The starting design is a nanobody that rests its CDR3 loop against a serine/threonine protein kinase from Gemmata.

Target: MVQFTRRALGGALALAACVVSGCADAPEFVSTVDKFKVKFGIAPQTSDRVVGGTRSVTYKVETSDGARSVTVTELPVKGDEPPEFVPWVLNSAKGDLIRAAGGKEESSGSHVLAGKYAGREFSASITQPTRGAMRARIWVVGPRLYQVMVIGTDAYVQSDLANEFLNSFQLTE

Starting design: QLQLVESGGGLVQAGGSMRLSCAASRNSVNWMQGWHRQAPGKQRELVAKIAAYQAWKADSVKGRFTISRDNTKNTVYLQMNSLKVEDTAVYYCAAIVPSEWMWYWGQGTQVTVSS

Structure prediction before any mutation:
């Protein structure tokens, strides 16, 4: 069951062939269940959680320099929410993301998706366990909260890869 | 385990006042909390909500009921004035906890307004 398996060598050759044979654009990932698409570049790991009847799903790619993710949460809505419900969700979700990262907010602003869905774009600096950063975009779309995040070293978070990932997020119809 | 505990219900004459309390078993400062009520044979309806510094009330109770919060006690209050017989219902405390994004409900407290 050992180590001389073609997986090790085949993997290296397959990666080289993929690089040579025209991965010109990062592959687009599509979730039909969670109704989004985004350029992850490689297949994400998916973790599906249901807590108290509330579903949350995280799609994530981790590397040695950082991670990029989309989290989709079904909000507990009934259709009679006050106008301040969406701002409250967005402000609370931003605070929770920054707190979970152990970060300090550096920037924040409004960010509208598809010309109509309210959202936030924000960044944070991280000092522990090691120095790093986070950038995120979040939106409320009907009953769903989308959280699109990049976290890692400063270089990773400011990379072309991170920019392409964040900018590629779109809803599907 | 999260608990919401209502208190303060009971019998009161029309025109009277009553204050309901809802104590949370954890720090609740960032929650959206509120009161719903269910009269016999009717659907449960929103009475009032509070989140951070903003409060909302149903039109049927505007000017008569006030929702407030004491963050040092993790408690939300519903002050009910000028009570009417049609305010008779079971009143439920409810909350949405941001990190969990789900509703929590108390057991309810009976409010009865007699003419």
């Amino acid at each position: 069951m050992v180590q001389f398996t073609r997986r090790a060598l085949g993997g290296a050759l397959a990666l080289a062939a993929c690089v040579v044979s025209g991965c010109a654009d990062a592959p687009e990932f599509v979730s039909t269940v969670d109704k989004f698409k985004v350029k992850f570049g490689i297949a994400p790991q998916t973790s599906d959680r249901v807590v108290g009847g509330t579903r949350s799903v995280t799609y994530k790619v981790e590397t040695s320099d950082g991670a990029r993710s989309v989290t989709v949460t079904e909000l507990p809505v009934k259709g009679d929410e006050p106008p301040e419900f969406v701002p409250w969700v967005l402000n609370s979700a931003k605070g929770d993301l920054i707190r979970a990262a152990g970060g300090k907010e550096e920037s924040s602003g409004s960010h509208v998706l598809a010309g109509k869905y309210a959202g936030r774009e924000f960044s944070a600096s991280i000092t522990q366990p090691t120095r790093g950063a986070m950038r995120a975009r979040i939106w409320v779309v009907g009953p769903r909260l989308y959280q699109v995040m990049v976290i890692g070293t400063d270089a990773y978070v400011q990379s072309d890869l991170a920019n392409e990932f964040l900018n590629s997020f779109q809803l599907t119809e | 385990q999260l608990q919401l505990v209502e208190s303060g219900g009971g019998l009161v004459q029309a025109g009277g006042s009553m204050r309901l309390s809802c104590a949370a078993s954890r720090n609740s400062v960032n929650w959206m909390q509120g009161w719903h009520r269910q009269a016999p044979g009717k659907q449960r309806e929103l009475v009032a909500k509070i989140a951070a510094y903003q409060a909302w009330k149903a039109d049927s109770v505007k000017g008569r009921f006030t929702i407030s919060r004491d963050n040092t006690k993790n408690t939300v209050y519903l002050q009910m004035n000028s009570l009417k017989v049609e305010d008779t219902a079971v009143y439920y405390c409810a909350a949405i906890v941001p990190s969990e994004w789900m509703w929590y409900w108390g057991q309810g407290t009976q409010v009865t307004v007699s003419s």

Numbering is sequential along each chain. Binder Trp101 lies among target Thr73, Leu75, Trp88, Val89, Ala93 and Leu145, while binder Asn30, Met32, Ala51, Ile96 and Pro98 surround the helix residue Trp88. All structures and effects here are computed rather than measured. Each variant is built from and compared with the reference, the best design so far.

Is the variant with asparagine 30 to phenylalanine and isoleucine 96 to proline expected to bind worse?

Prediction: Yes, far worse. Asn30 had a backbone hydrogen bond with target Trp88, and Ile96 touched Pro76 and Trp88. No reliable pose emerges, so new contacts are unknown; proline may distort CDR3.

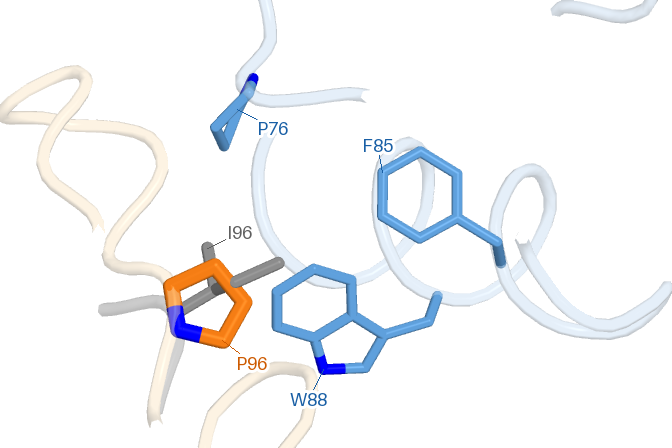
Isoleucine 96 to proline, overlaid on the reference pose near target Pro76, Phe85 and Trp88 (old side chain gray, new orange, target blue). Dashes in these pictures mark polar contacts in a single prediction; the text goes by what most predictions agree on, which may be fewer bonds.

Do asparagine 30 to tyrosine and alanine 51 to phenylalanine make predicted binding tighter or looser?

Prediction: Far looser. Both original residues met target Trp88, where added rings may be too bulky. The variant's placement is uncertain.

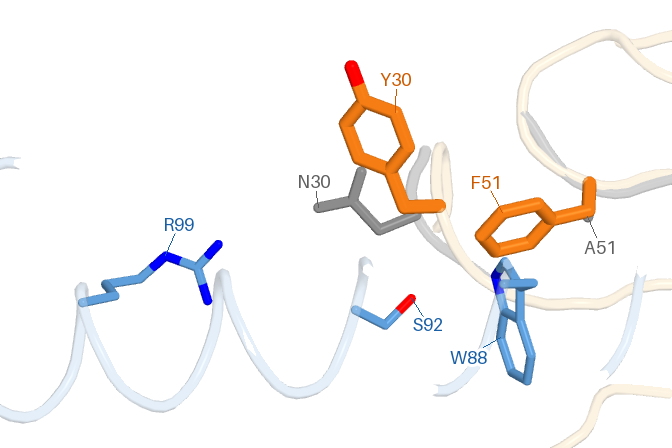
Alanine 51 to phenylalanine and asparagine 30 to tyrosine, overlaid near target Trp88, Ser92 and Arg99.

Would glutamine 54 to asparagine with isoleucine 96 to threonine likely compromise the binder's hold?

Prediction: Yes, severely. Gln54 lay against target Glu84, and Ile96 against nonpolar rings. Shorter reach or added polarity could be responsible, but no dependable pose shows which.

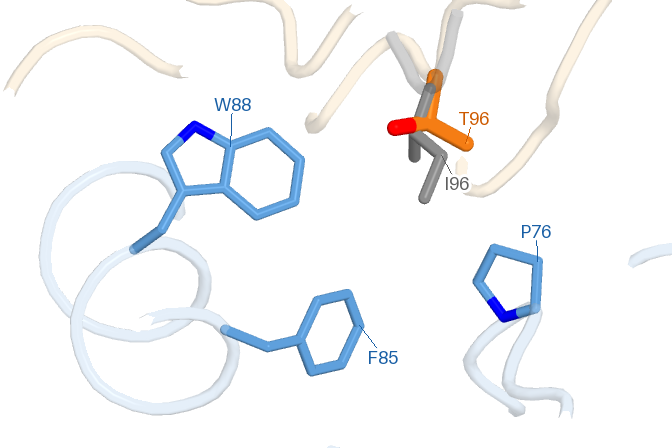
Isoleucine 96 to threonine, overlaid near target Pro76, Phe85 and Trp88.

True or false: proline 98 to serine with tryptophan 101 to glutamine weakens predicted binding.

Prediction: True, greatly. Pro98 touched target Trp88 and Ser92, and Trp101 filled a largely hydrophobic pocket. Polar replacements plausibly suit these surfaces poorly, and the variant finds no clear position.

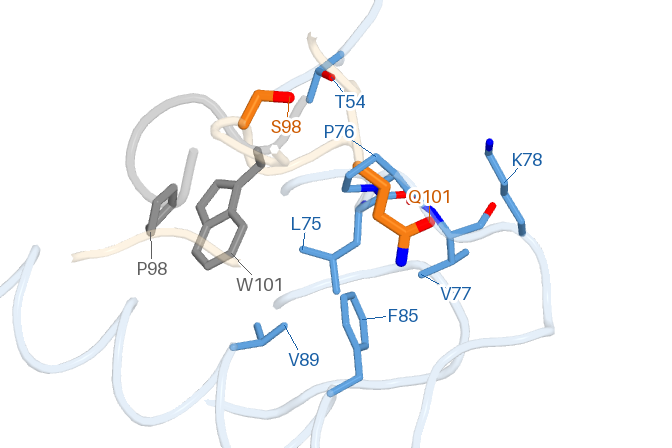
Tryptophan 101 to glutamine and proline 98 to serine, overlaid near target Leu75, Phe85 and Val89.

Is this a worse predicted binder after asparagine 30 to leucine and methionine 32 to phenylalanine?

Prediction: Yes, much worse. Asn30 met target Trp88, and flexible Met32 fitted against Phe85 and Trp88. A rigid ring may fit less easily, though the new arrangement is unresolved.

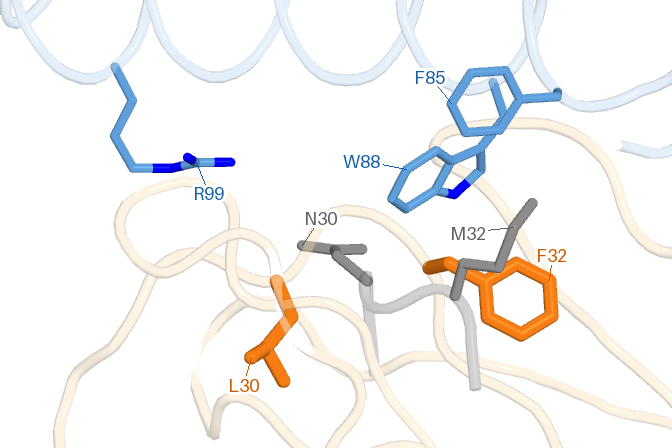
Methionine 32 to phenylalanine and asparagine 30 to leucine, near target Phe85, Trp88 and Arg99.

Will the target be bound less tightly after proline 98 to serine and tryptophan 103 to phenylalanine?

Prediction: Yes, less tightly. Trp103 touched target Pro76 and hydrogen-bonded to its backbone. Phenylalanine lacks the ring NH, and serine may loosen the loop, but no trustworthy pose confirms either explanation.

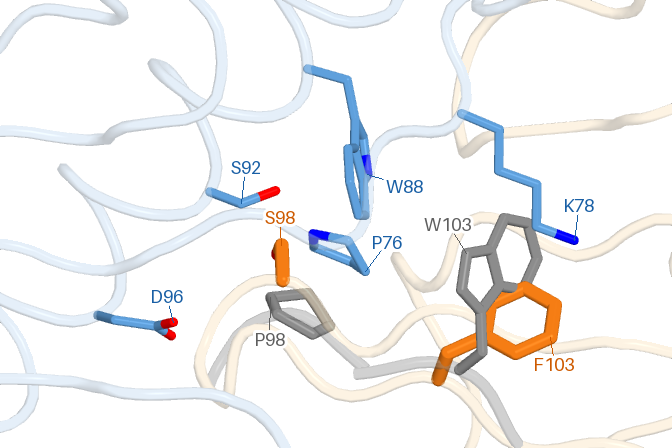
Tryptophan 103 to phenylalanine and proline 98 to serine, overlaid near target Pro76, Trp88 and Ser92.

Is the variant with asparagine 30 to leucine and methionine 32 to valine expected to bind worse?

Prediction: Yes, far worse, with no settled pose. Valine may fall short of target Phe85 and Trp88, which Met32 reached. Leu30, shared with the Phe32 variant, is equally suspect.

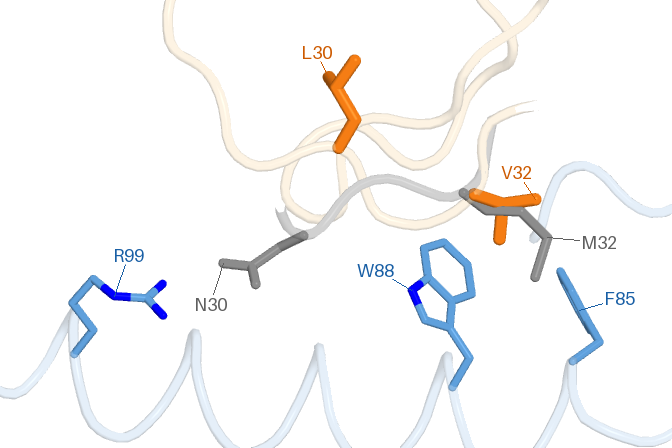
Asparagine 30 to leucine and methionine 32 to valine, overlaid near target Phe85, Trp88 and Arg99.

Do serine 99 to alanine and tryptophan 101 to leucine make predicted binding tighter or looser?

Prediction: Much looser. Ser99 only grazed target Asp96, so leucine underfilling Trp101's pocket seems the likelier cause. The new contacts cannot be assigned.

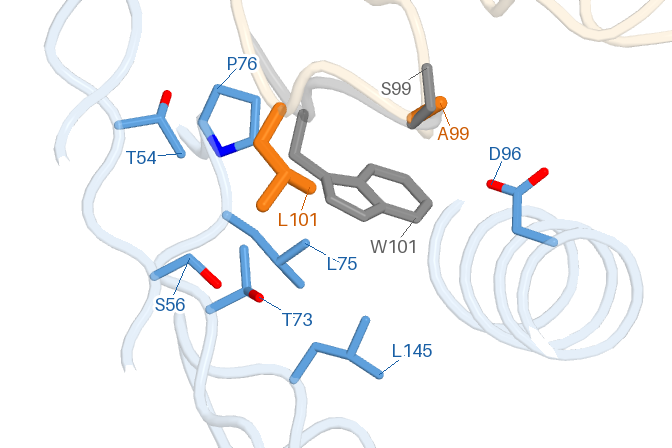
Tryptophan 101 to leucine and serine 99 to alanine, overlaid near target Leu75, Asp96 and Leu145.

Would glutamate 100 to threonine with tryptophan 101 to tyrosine likely compromise the binder's hold?

Prediction: Unlikely; the hold would probably tighten. Glu100 merely brushed target Thr54, whereas Thr100 forms a backbone hydrogen bond with it, as Trp101 did, and touches Val51. Tyr101 keeps target Thr73, Leu75, Val89 and Leu145 and adds Phe85, suggesting that a smaller aromatic suffices.

The pose shifts: binder His36 hydrogen-bonds to target Glu84, and binder Asn30 loses its bond to Trp88. Both mutations enter the reference.

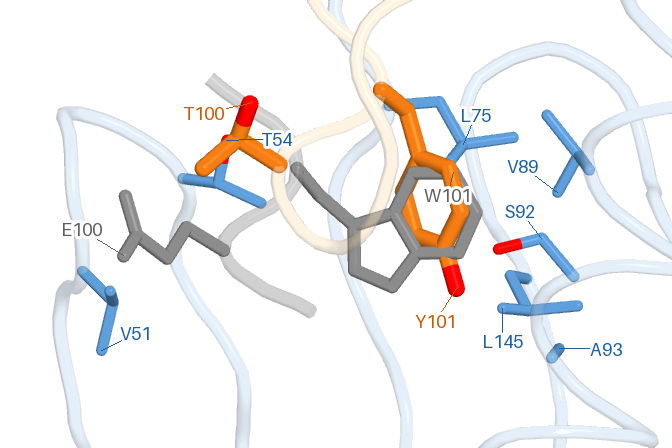
Tryptophan 101 to tyrosine and glutamate 100 to threonine, near target Val51, Thr54, Leu75 and Val89.

True or false: methionine 32 to isoleucine with tryptophan 103 to phenylalanine weakens predicted binding.

Prediction: False; it strengthens. The binder shifts again, and position 32 trades target Glu84 for Asn91 and Ser92 while keeping Trp88. Position 103 exchanges its bond to target Pro76 for a backbone bond with Lys78, keeps Pro82 and Phe85, and gains Trp88.

Phe103 belonged to a poorer variant earlier, so its value may depend on the pose or accompanying mutation. Both changes are kept.

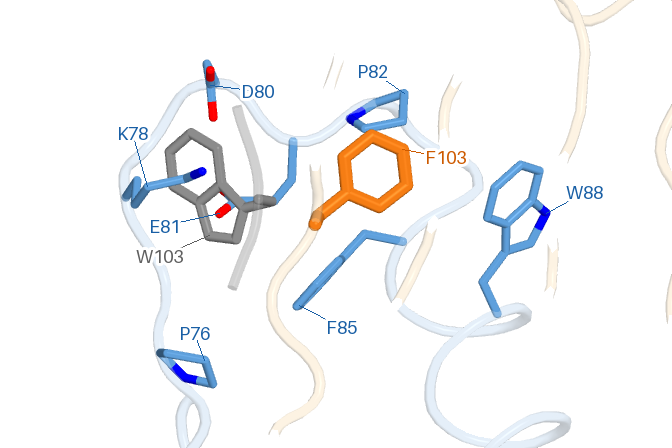
Tryptophan 103 to phenylalanine, near target Lys78, Pro82, Phe85 and Trp88.

Is this a worse predicted binder after isoleucine 96 to phenylalanine and proline 98 to leucine?

Prediction: Yes, far worse. Ile96 rested on target Phe85, Trp88 and Val89, while Pro98 skimmed Ser92, Asp96 and Arg99. Either larger residue might crowd the helix; no credible pose distinguishes them.

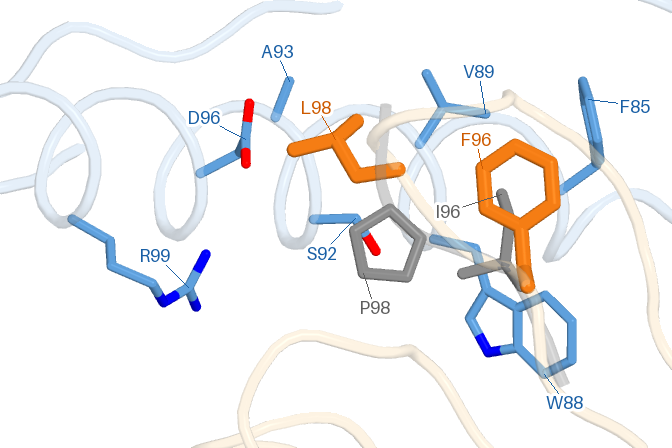
Isoleucine 96 to phenylalanine and proline 98 to leucine, near target Phe85, Trp88 and Ser92.

Will the target be bound less tightly after isoleucine 96 to phenylalanine alone?

Prediction: No, more tightly. Phe96 retains target Phe85, Trp88 and Val89 and reaches Ser92, plausibly covering this aromatic patch more fully. Binder Pro98 gains a backbone bond with Ser92, though binder Ile32 loses Asn91 and Ser92. Phe96 is kept, and the comparison implicates Leu98 in the previous result.

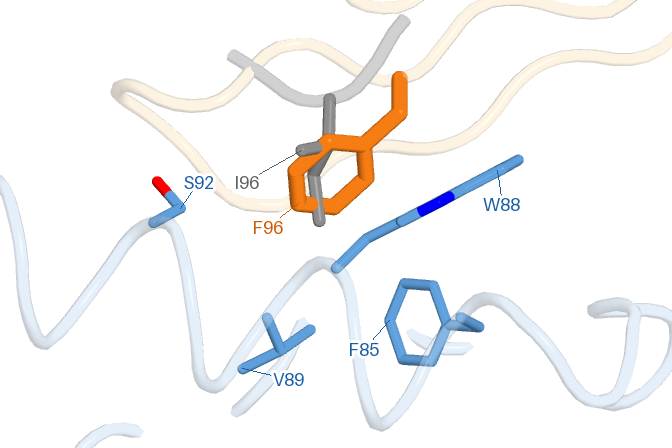
Isoleucine 96 to phenylalanine, near target Phe85, Trp88, Val89 and Ser92.

Is the variant with isoleucine 32 to glycine and phenylalanine 96 to methionine expected to bind worse?

Prediction: Yes, worse. Gly32 hardly reaches target Trp88, which Ile32 pressed against. Met96 gains target Glu84 but loses Val89 and Ser92. Either change may thin the hydrophobic packing.

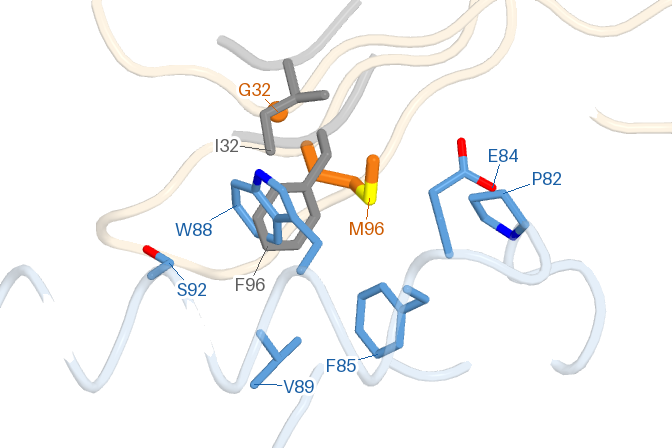
Phenylalanine 96 to methionine and isoleucine 32 to glycine, near target Glu84, Phe85, Trp88 and Val89.

Does phenylalanine 103 to tryptophan make predicted binding tighter or looser?

Prediction: Far looser. Phe103 nestled against target Glu81, Pro82, Phe85 and Trp88. Restoring tryptophan leaves the pose undetermined, suggesting that the shifted interface lacks room for it.

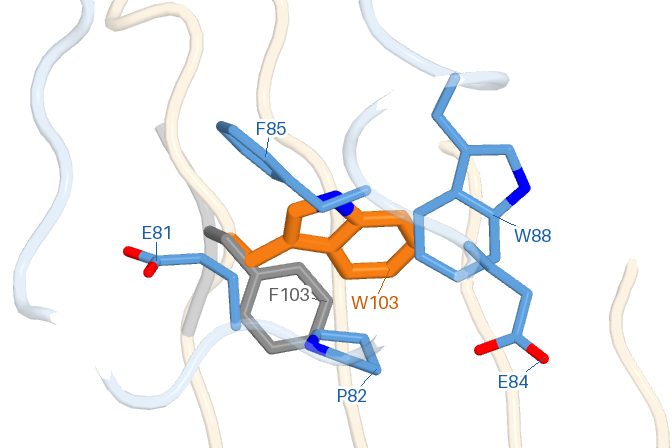
Phenylalanine 103 to tryptophan, overlaid near target Pro82, Phe85 and Trp88.

Would alanine 51 to glutamate with proline 98 to glutamine likely compromise the binder's hold?

Prediction: Unlikely; it would probably tighten. Gln98 preserves the backbone bond with target Ser92 and now also leans against it, perhaps suiting this polar spot better than leucine. Binder position 51 makes no consistent contact before or after. Both mutations carry forward, their separate contributions unknown.

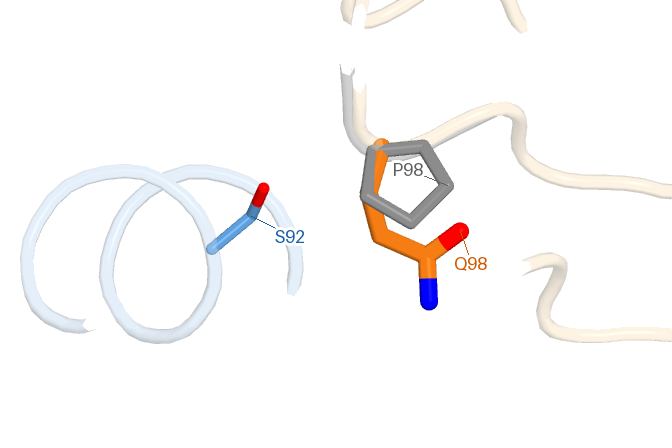
Proline 98 to glutamine, near target Ser92.

True or false: tyrosine 53 to glycine with serine 99 to arginine weakens predicted binding.

Prediction: False; it strengthens. Neither original residue had a lasting contact, nor does binder Gly53. Binder Arg99 just reaches target Asp96, so charge attraction may help, though the contact is slight. Binder Thr100 gains packing with target Val51 and Gly52, and binder Tyr101 with Ser92. Both mutations are kept.

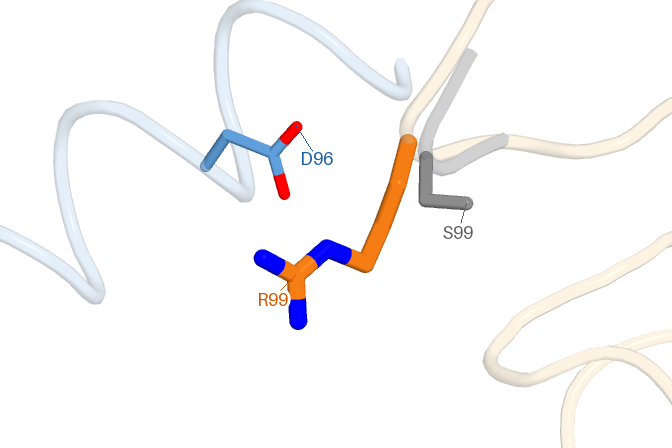
Serine 99 to arginine, near target Asp96.

Is this a worse predicted binder after phenylalanine 96 to methionine alone?

Prediction: Yes, worse. Both residues touch target Phe85, Trp88 and Val89, so those contacts do not explain the difference. Despite new hydrogen bonds elsewhere, binder Gln98 and Tyr101 lose their packing against target Ser92, hinting that the ring supports the loop. Phe96 stays.

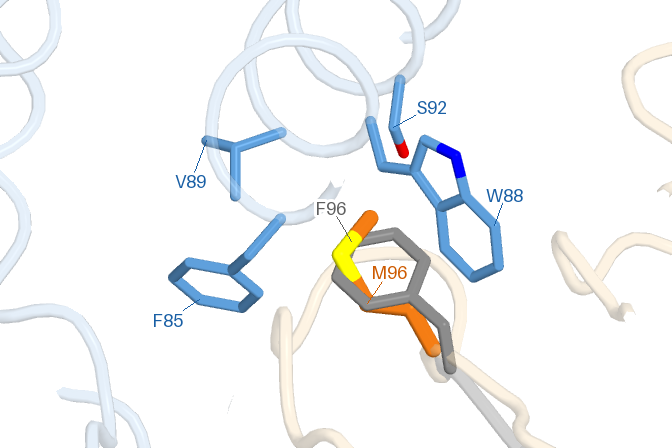
Phenylalanine 96 to methionine, near target Phe85, Trp88, Val89 and Ser92.

The best design, predicted to bind far better than the start, carries Ile32, Glu51, Gly53, Phe96, Gln98, Arg99, Thr100, Tyr101 and Phe103.

Final design: QLQLVESGGGLVQAGGSMRLSCAASRNSVNWIQGWHRQAPGKQRELVAKIEAGQAWKADSVKGRFTISRDNTKNTVYLQMNSLKVEDTAVYYCAAFVQRTYMFYWGQGTQVTVSS

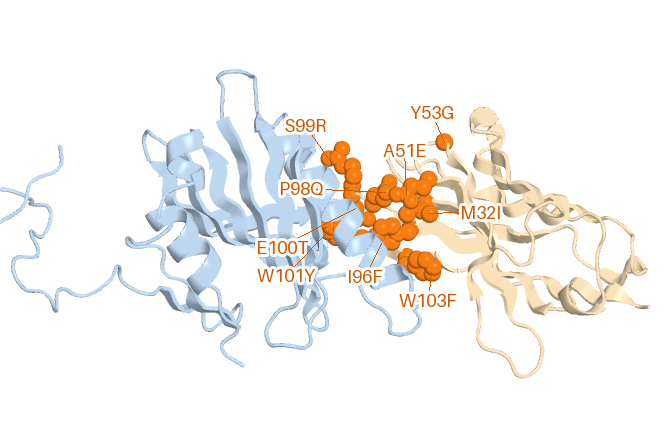
The final complex, with the target pale blue, the binder pale orange and changed side chains as orange spheres.

The predictions favor an aromatic CDR3 of well-matched size. Binder Phe96 covers target Phe85, Trp88 and Val89, outperforming isoleucine and methionine. Phe103 meets target Pro82, Phe85 and Trp88, and is strongly preferred to tryptophan in the shifted pose. Only these preferences rest on single mutations.

Paired mutations support tyrosine at 101 in the pocket around target Leu75 and Leu145, threonine at 100 beside Thr54, isoleucine at 32 against Trp88, glutamine at 98 against Ser92 and, tentatively, arginine at 99 near Asp96. The binder's framework residues His36, Leu46 and Trp105 complete the interface.

The changes to avoid, on this evidence, are leucine at 98 and, less certainly, nonaromatic residues at 101, proline or threonine at 96, glycine at 32 and bulky hydrophobic residues at 30. A mutation from a poor pair can still merit another test alone or after the pose shifts.